Substitutions in an antibody Fv against a Rhodoblastus protein

The surface this binder covers is a mix of helix, strand and loop, with methionines, leucines and isoleucines lying among lysines and other polar residues. It belongs to a polyhydroxyalkanoic acid system family protein from Rhodoblastus. Nothing here is measured: every structure and every effect on binding is a computed prediction.

Target sequence: MGQIVSVDVKHSLGAEEAKRRVQAGIEAMKEKYGEQLSVLQVDWSDMHADVVVGAMGHSLKGAFDFLPDCVRVSLELPWILAMIADKAKSLIAHKTENMLLLPPPPKA

Starting Fv: VH: QVQLVQSGAEVKKPGSSVKVSCKASGYTEFTIDSHWVRQAPGQGLEWIGYIDLIKGETEYNQKFKDKATITADESTNTAYMELSSLRSEDTAVYYCARQALLPFYWGQGTLVTVSS VL: DIQMTQSPSTLSASVGDRVTITCSASSSVNGVHWYQQKPGKAPKLLIYTTSNLQSGVPARFSGSGSGTEFTLTISSLQPDDFATYYCHQFLSTPWTFGQGTKVEVK

Co-folded model of the target and the binder:
């Protein structure tokens, strides 16, 4: 068991468009890094996704919840990494914000 | 994997400055911080400071606060450390290291030699 | 600042020996990293956060401890293990390292 770190990344896109942009971001990451990602499993269901990322000899579990006005991003941190929980929140927020920016809608 | 490649060795005169680069390649998506550590000849490891790659903020060991300036360029995945007012005591191997969500990655080191 | 003190500073050992290196912190820390360094090379991460073996590091290396006392153990020393070892605290800045333990051939 680990601790869950979670952040809400606000948007004005609506849940469906937010989901599409996150999906596109994940596919772009797969293409950019290719086989360097030993595991990248994303299980899509409705407005939720479960994610497992394996890289650098380790794997991490996360999730997205696609809400009308935000994307809720969570990451399960092993207890031994509790000291970097705030930095981990900043990282996942930053990555999710970037995915939601491309391409920008005609109006926010 | 992440690889960190540093700029080449430098020979400098007292009073001058030097800027060491550290280029990251490979899977850099989850790197969080870029750190600098020095090792004087025959000595142990001494932390200089870091830059938060997400927020752009820096923090320095008090000993190096007026000596070192750490910057980063996200577009080139490169961190920099500039050392000013060099003295012979600044002769050391300078390492960059990157903190990811999991372990560190270290550059190969840059020897900076300060002599007249 | 948190001081890290390693013991011993130098250790003479033979291939096959069990080697134990200790690291004491001046105040409680959340864990330590352990590095191996050979002359002219960058430090190599062996153990992160006290007891977690880095990928690609032989299973003969292990780490333990908590609070102020930490240990790196090599269960059966191999020729490749003659090197200098450092512990590293990362609870607070400035990050500090132990002064090093040189493991040399007897």
């Amino acid at each position: 068991m680990g601790q869950i770190v979670s952040v809400d990344v606000k948007h004005s896109l609506g849940a469906e468009e937010a989901k599409r942009r996150v999906q596109a971001g994940i596919e772009a990451m797969k293409e950019k890094y290719g086989e360097q990602l030993s595991v990248l499993q994303v299980d899509w269901s409705d407005m939720h996704a479960d994610v497992v990322v394996g890289a650098m000899g380790h794997s991490l579990k996360g999730a997205f919840d696609f809400l009308p006005d935000c994307v809720r991003v969570s990451l399960e941190l092993p207890w031994i990494l509790a000291m970097i929980a705030d930095k981990a929140k900043s990282l996942i927020a930053h990555k999710t914000e970037n995915m939601l920016l491309l391409p920008p809608p005609p109006k926010a | 994997q992440v690889q960190l490649v540093q700029s080449g060795a430098e020979v400098k005169k007292p009073g001058s400055s030097v800027k060491v680069s550290c280029k990251a390649s490979g899977y850099t998506e989850f790197t969080i911080d870029s750190h600098w550590v020095r090792q004087a000849p025959g000595q142990g490891l001494e932390w200089i400071g870091y830059i938060d790659l997400i927020k752009g903020e820096t923090e320095y060991n008090q000993k190096f606060k007026d000596k070192a300036t750490i910057t980063a360029d996200e577009s080139t995945n490169t961190a920099y450390m500039e050392l000013s007012s060099l003295r012979s005591e600044d002769t050391a191997v300078y390492y960059c290291a990157r903190q990811a969500l999991l372990p560190f990655y270290w550059g190969q080191g840059t020897l900076v030699t300060v002599s007249s | 600042d948190i001081q890290m003190t390693q013991s011993p500073s130098t250790l003479s050992a033979s291939v096959g020996d069990r080697v134990t290196i200790t690291c004491s912190a001046s105040s409680s820390v959340n864990g330590v990293h352990w590095y191996q360094q050979k002359p002219g090379k960058a430090p190599k991460l062996l153990i992160y956060t006290t007891s977690n073996l880095q990928s690609g590091v032989p299973a003969r290396f292990s780490g333990s401890g908590s609070g102020t006392e930490f240990t790196l153990t090599i269960s059966s020393l191999q020729p490749d293990d003659f090197a200098t070892y450092y512990c590293h605290q990362f609870l607070s800045t400035p990050w500090t390292f132990g002064q090093g333990t040189k493991v040399e051939v007897k």

Binder residues carry H: for the heavy chain or L: for the light chain, numbered sequentially along each; residues without a prefix are the target's. Each candidate is made from, and compared with, the template, meaning the best design so far.

The first candidate is L:N30K + L:F90W, and its predicted effect is to strengthen binding. In CDR-L1, L:Asn30 only grazes Met83, whereas the longer lysine rests against it. In CDR-L3, tryptophan keeps the phenylalanine's contact with Met83, and L:Leu91 joins in, although H:Leu101 leaves Leu60. Fuller enclosure of the methionine may explain the gain, which cannot be assigned to either substitution. Both enter the template.

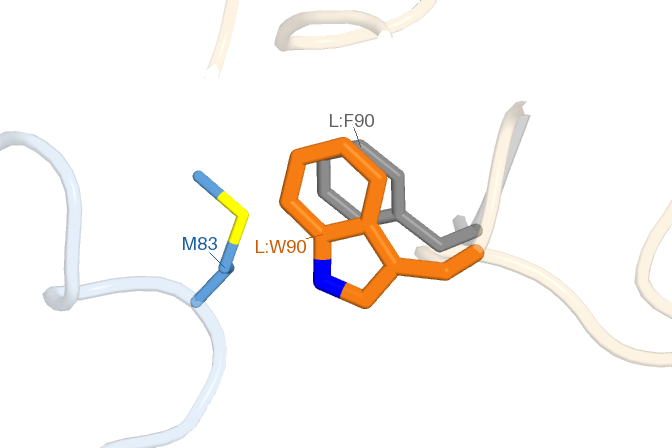
L:F90W beside Met83, with the old side chain in gray, the new one in orange and the target residue in blue. Throughout, dashed lines are the polar contacts of just the one model drawn; the discussion ignores those that don't recur across predictions.

The binder bearing H:I32Y + L:G31A is predicted to engage the target more tightly than the template does. In CDR-H1, H:Ile32 lies against Lys87 and Leu91, while tyrosine keeps only Lys87. L:Gly31 has no lasting contact, but alanine's methyl reaches Met83. H:Leu101 and L:Tyr48 settle on Met56, H:Tyr105 leaves it, and L:Tyr48 loses its hydrogen bond to His58. The new packing on the methionines plausibly outweighs the losses, and the pair is carried forward.

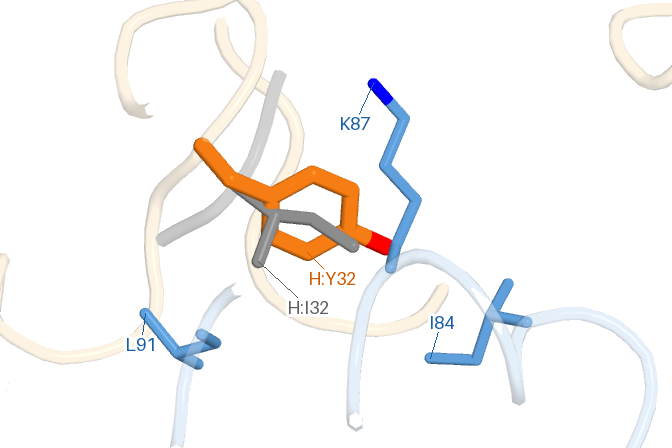
H:I32Y with target residues Ile84, Lys87 and Leu91.

With H:P103L, the binder is expected to bind more tightly. This CDR-H3 position touches Met56 both before and after, so the contacts alone do not explain the gain. Leucine may fit the flexible methionine better, or relieve proline's constraint on the loop. The template takes up the leucine.

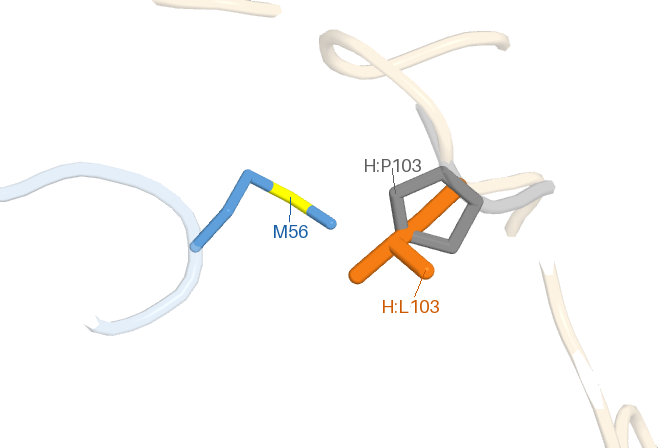
H:P103L next to the target's Met56.

What H:F30G does to predicted binding is weaken it. The ring of H:Phe30 in CDR-H1 sits against Leu91, while glycine leaves only a faint touch on Leu91 and Lys95. Removing the side chain probably uncovers nonpolar surface and may loosen the loop. Phenylalanine stays.

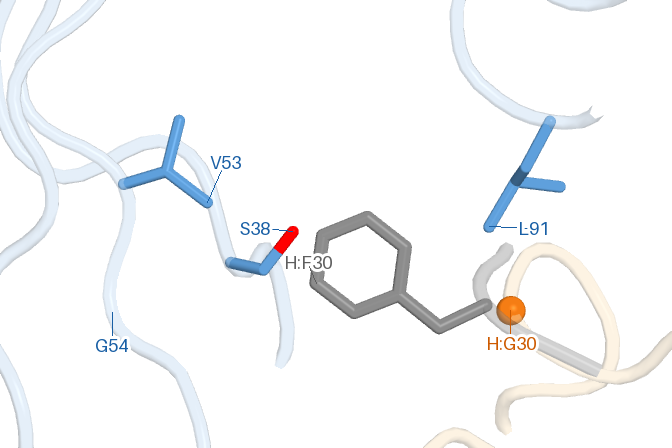
H:F30G among target residues Ser38, Val53, Gly54 and Leu91.

The candidate bearing H:L103F + L:L91G is modelled as holding the target less tightly than the template. Phenylalanine still meets Met56, but glycine gives up most of L:Leu91's contact with Met83. H:Leu102 and L:Tyr48 also leave Met56, and L:Thr49 leaves Met83, though L:Trp90 gains it. Thinner packing around both methionines is a likely cause, and neither substitution is kept.

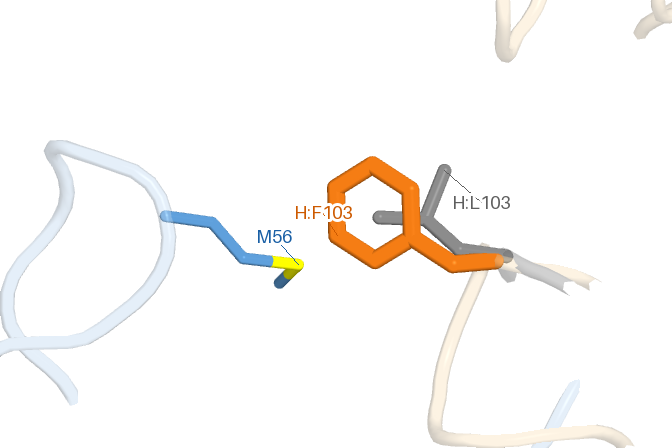
H:L103F beside the target's Met56.

With H:F30G + H:D33E, binding is expected to be weaker. Glycine again surrenders the packing on Leu91. In CDR-H1, glutamate preserves the salt bridge that H:Asp33 makes to Lys87 and also lies along that lysine, but the bridge from H:Asp52 disappears. Since H:F30G is unfavorable alone, the glutamate's own effect remains uncertain. The template is unchanged.

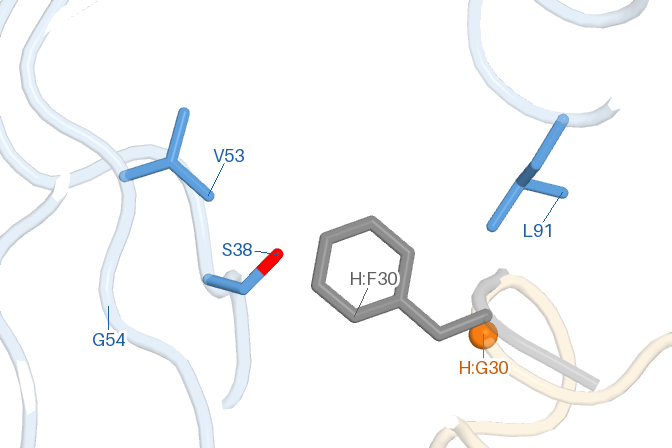
H:F30G shown with Ser38, Val53, Gly54 and Leu91 of the target.

The predicted effect of H:Y32N + L:T49E is to weaken binding greatly. Asparagine scarcely reaches Lys87, on which the tyrosine rests. In CDR-L2, glutamate keeps L:Thr49's contact with Met83 and adds Ile80, but this sets a carboxylate against nonpolar side chains, where shedding water is costly. Either change could drive the loss, and both are dropped.

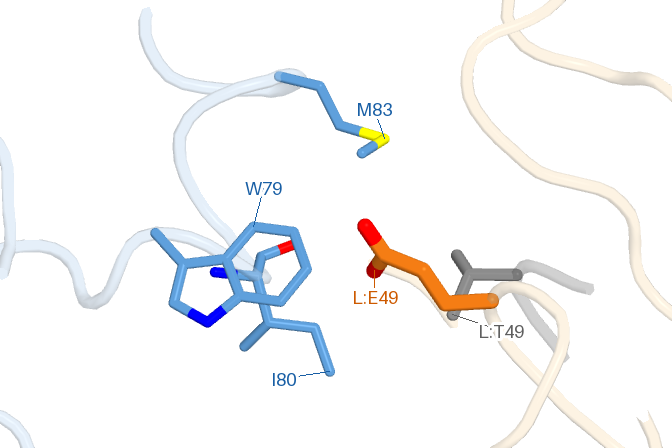
L:T49E with target residues Trp79, Ile80 and Met83.

The binder bearing L:W90Y is predicted to engage the target less tightly than the template does. In the current template L:Trp90 leans on Ile84. Tyrosine finds no stable partner, and L:Thr49 comes away from Met83. The larger indole seems to span a gap that the phenol cannot, so tryptophan remains.

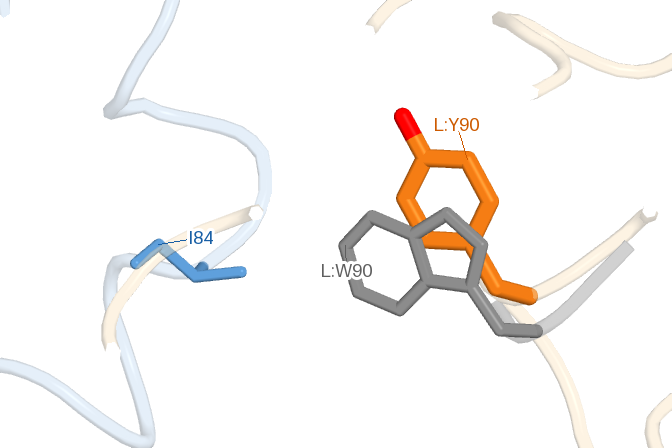
L:W90Y near the target's Ile84.

With H:D33R, the binder is expected to bind far less tightly. The aspartate's salt bridge to Lys87 gives way to a positive charge close to that lysine. H:Asp52 loses its bridge too, while H:Ile54 leaves Ser90 and L:Tyr48 leaves Met56. Repulsion and added bulk probably disturb the whole acidic site that receives Lys87. Aspartate is retained.

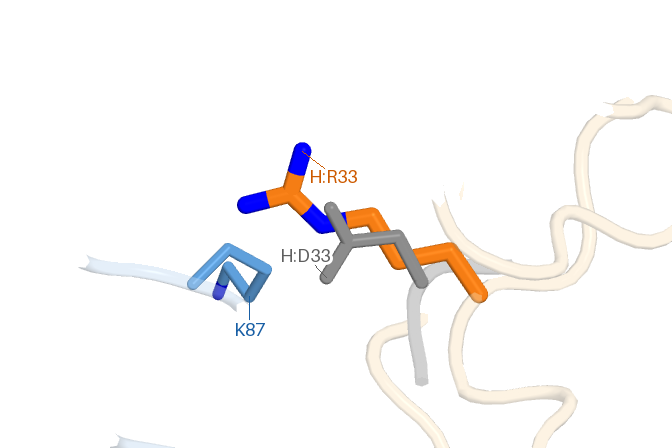
H:D33R beside the target's Lys87.

What H:Y27P does to predicted binding is leave it about as it is. H:Tyr27 in CDR-H1 lies on Tyr33 and Leu37; proline meets Gly34 instead, and H:Phe30 picks up Met29. The new contacts may offset the old, suggesting that this part of the loop has more than one workable arrangement. The template keeps tyrosine.

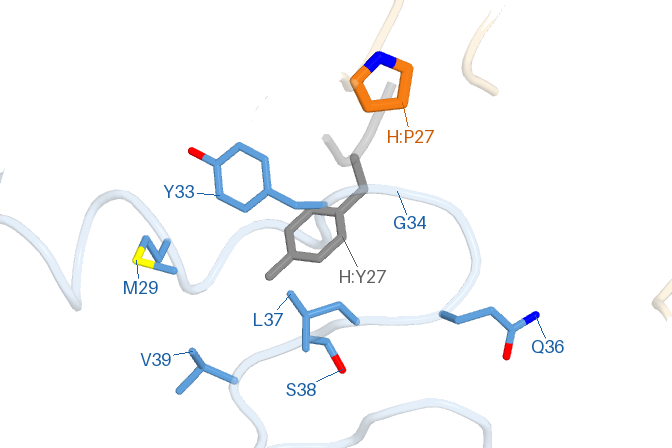
H:Y27P with target residues including Met29, Tyr33, Gly34 and Leu37.

The candidate bearing H:L101I is computed to bind about as tightly as the template. Leucine at this CDR-H3 position touches Met56 and Ile84, and isoleucine touches only Met56. A similarly sized hydrocarbon appears sufficient even with its branch moved. The substitution is not adopted.

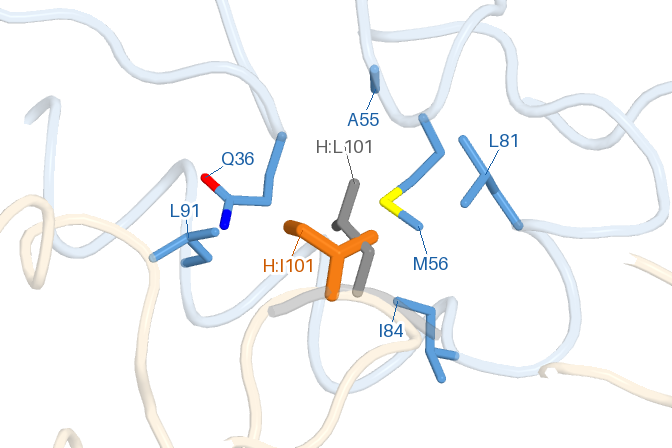
H:L101I amid target residues including Ala55, Met56, Leu81 and Ile84.

With H:E29Y + H:L102I, the binder is expected to bind less tightly. In CDR-H1, tyrosine preserves H:Glu29's packing on Met29, Tyr33 and Lys95 and the backbone hydrogen bond with Lys95, but loses the salt bridge to Lys95 and the hydrogen bond to Tyr33. In CDR-H3, isoleucine keeps Ile80, Leu81 and Ile84 but loses Met56, as does L:Tyr48. New contacts from H:Tyr27 to Gln36, H:Tyr32 to Leu91 and H:Ala100 to Met56 apparently fail to compensate. The pair is set aside.

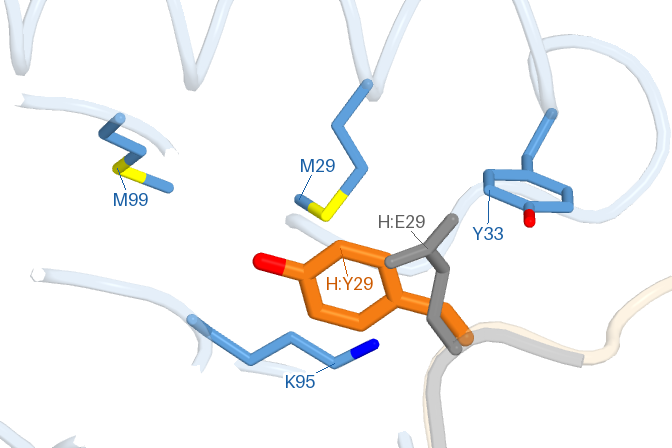
H:E29Y with target residues Met29, Tyr33, Lys95 and Met99.

The modelled effect of H:L101D is to weaken binding. Aspartate retains Met56 and loses Ile84, while H:Leu102 and H:Leu103 both come off Met56. Isoleucine also loses Ile84 without an evident penalty, so the likelier cause is a charge placed within a nonpolar cluster. Leucine stays.

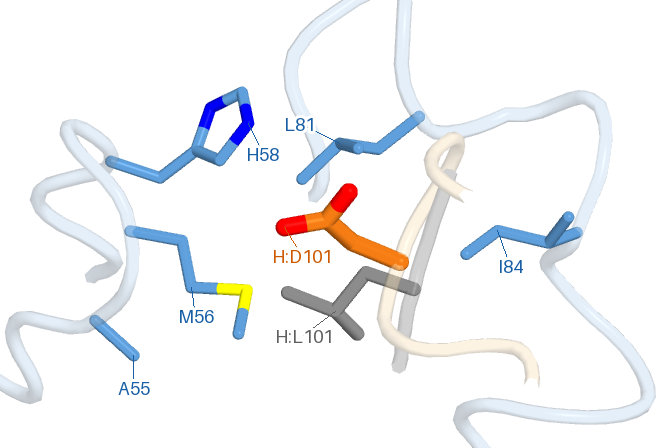
H:L101D among Ala55, Met56, His58, Leu81 and Ile84 of the target.

The binder bearing H:D52E + L:T49N is predicted to engage the target far less tightly than the template does. In CDR-H2, glutamate has the same charge as H:Asp52 yet fails to bridge to Lys87, which suggests that length matters here. Asparagine only brushes Ile80 and Met83, where threonine sits against Met83. H:Leu102 also loses Ile84, though L:Trp90 gains Met83. The two effects cannot be separated, and neither substitution is kept.

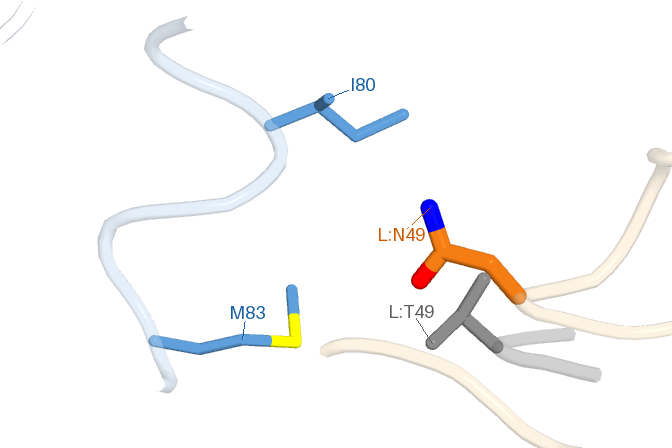
L:T49N beside target residues Ile80 and Met83.

With H:L103P + L:T49A, weaker binding is expected. Proline still touches Met56, but restoring it undoes an earlier favorable substitution. Alanine loses the threonine's contact with Met83 and hardly reaches Ile80. The proline could account for the decline by itself, so the cost of alanine is unclear. The template stands.

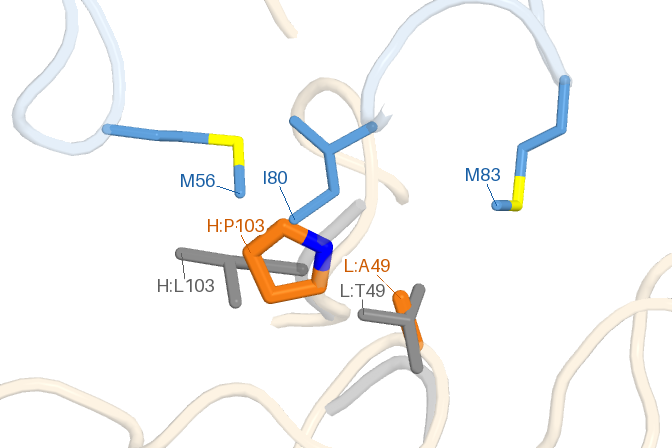
L:T49A and H:L103P with target residues Met56, Ile80 and Met83.

What H:Y27F + H:Y32Q does to computed binding is leave it roughly unchanged. Phenylalanine keeps Tyr33 but not Leu37. Glutamine lies along Lys87 as tyrosine does and adds a hydrogen bond to its backbone, while H:Ile54 loses Ser90. Gains and losses may cancel, and an aromatic ring seems dispensable for covering the lysine. The pair is not carried forward.

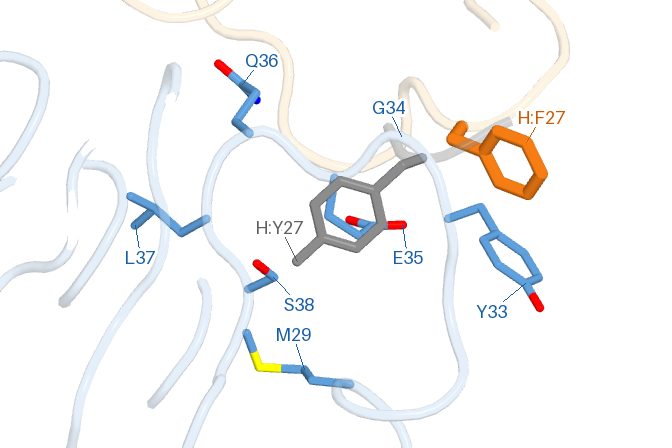
H:Y27F with target residues including Tyr33, Gln36, Leu37 and Ser38.

The candidate bearing H:I54V + L:L91A is predicted to hold the target less tightly than the template. H:Ile54 in CDR-H2 spans Ser90, Leu91 and His94 on a helix, whereas valine reaches only His94. Alanine barely meets Met83, on which L:Leu91 rests, and L:Thr49 loses that methionine as L:Trp90 gains it. Trimming these side chains probably leaves gaps, so both longer residues remain.

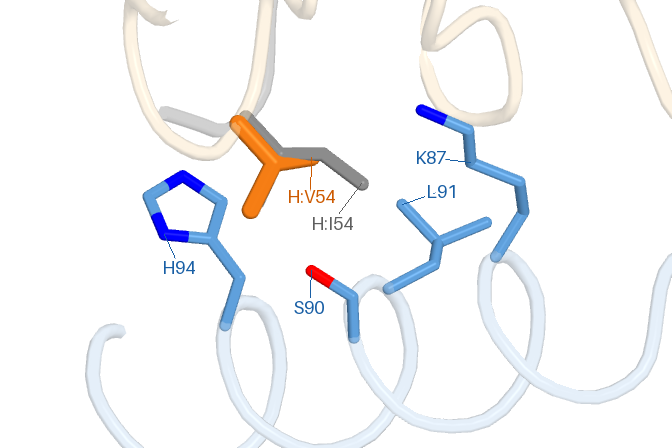
H:I54V beside Lys87, Ser90, Leu91 and His94 of the target.

With H:T31D, the binder is expected to bind more tightly. H:Thr31 in CDR-H1 has no persistent contact, and aspartate only skims Leu91, so direct contact does not explain the gain. Elsewhere, H:Phe30 moves from Leu91 to Ala55, H:Tyr32 gains Ile84, and the framework residue H:Glu74 forms a hydrogen bond to His94. The aspartate may reseat the loop, or add attraction to the target's lysines. It enters the template.

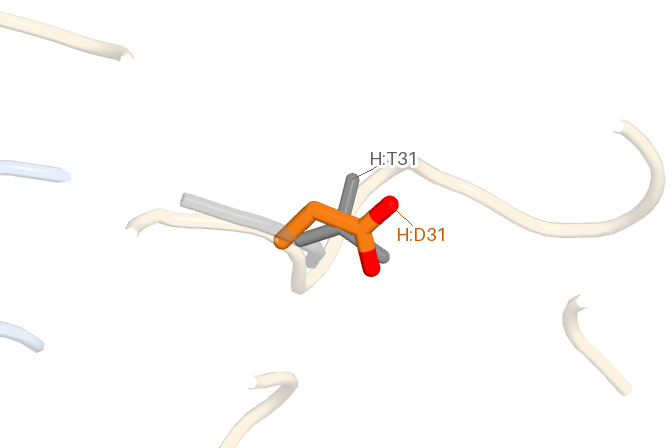
H:T31D, with no target residue near enough to be drawn.

This candidate is the best design overall. It carries H:T31D + H:I32Y + H:P103L + L:N30K + L:G31A + L:F90W, is predicted to bind far better than the starting Fv, and has a confidently modelled interface.

Final Fv: VH: QVQLVQSGAEVKKPGSSVKVSCKASGYTEFDYDSHWVRQAPGQGLEWIGYIDLIKGETEYNQKFKDKATITADESTNTAYMELSSLRSEDTAVYYCARQALLLFYWGQGTLVTVSS VL: DIQMTQSPSTLSASVGDRVTITCSASSSVKAVHWYQQKPGKAPKLLIYTTSNLQSGVPARFSGSGSGTEFTLTISSLQPDDFATYYCHQWLSTPWTFGQGTKVEVK

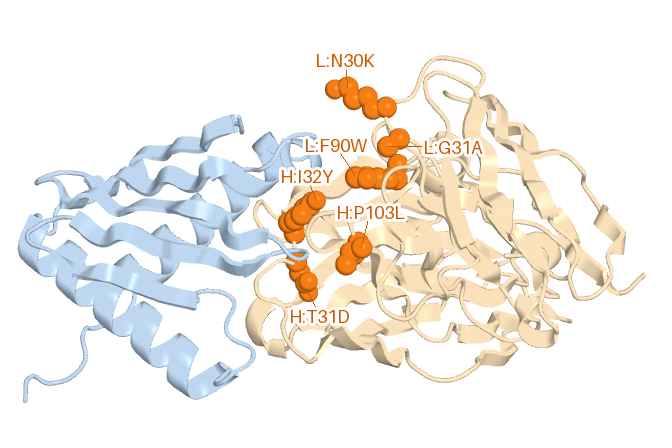
The whole final complex, with the target in pale blue, the binder in pale orange and side chains that differ from the start as orange spheres.

The predictions favor a binder that meets this target's lysines with acids. Lys87 is best served by the short carboxylates of H:Asp33 and H:Asp52, with tyrosine or perhaps glutamine at H:32 lying alongside. H:Glu29 pairs with Lys95 and hydrogen bonds to Tyr33, and aspartate at H:31 seems to help indirectly.

Around the methionines, they favor close nonpolar packing. Leucines at H:101, H:102 and H:103 together cover Met56 and the patch formed by Ile80, Leu81, Met83 and Ile84, with isoleucine tolerated at H:101. L:Thr49, L:Trp90 and L:Leu91 surround Met83, H:Phe30 covers Val53 and Ala55, and H:Ile54 spans the helix from Ser90 to His94. H:27 is more permissive.

The clearest things to avoid, each predicted to weaken binding on its own, are arginine at H:33, aspartate at H:101, glycine at H:30, proline at H:103 and tyrosine at L:90. Paired substitutions argue, less directly, against lengthening H:Asp52, replacing H:Glu29 or L:Thr49, and shortening H:Ile54 or L:Leu91.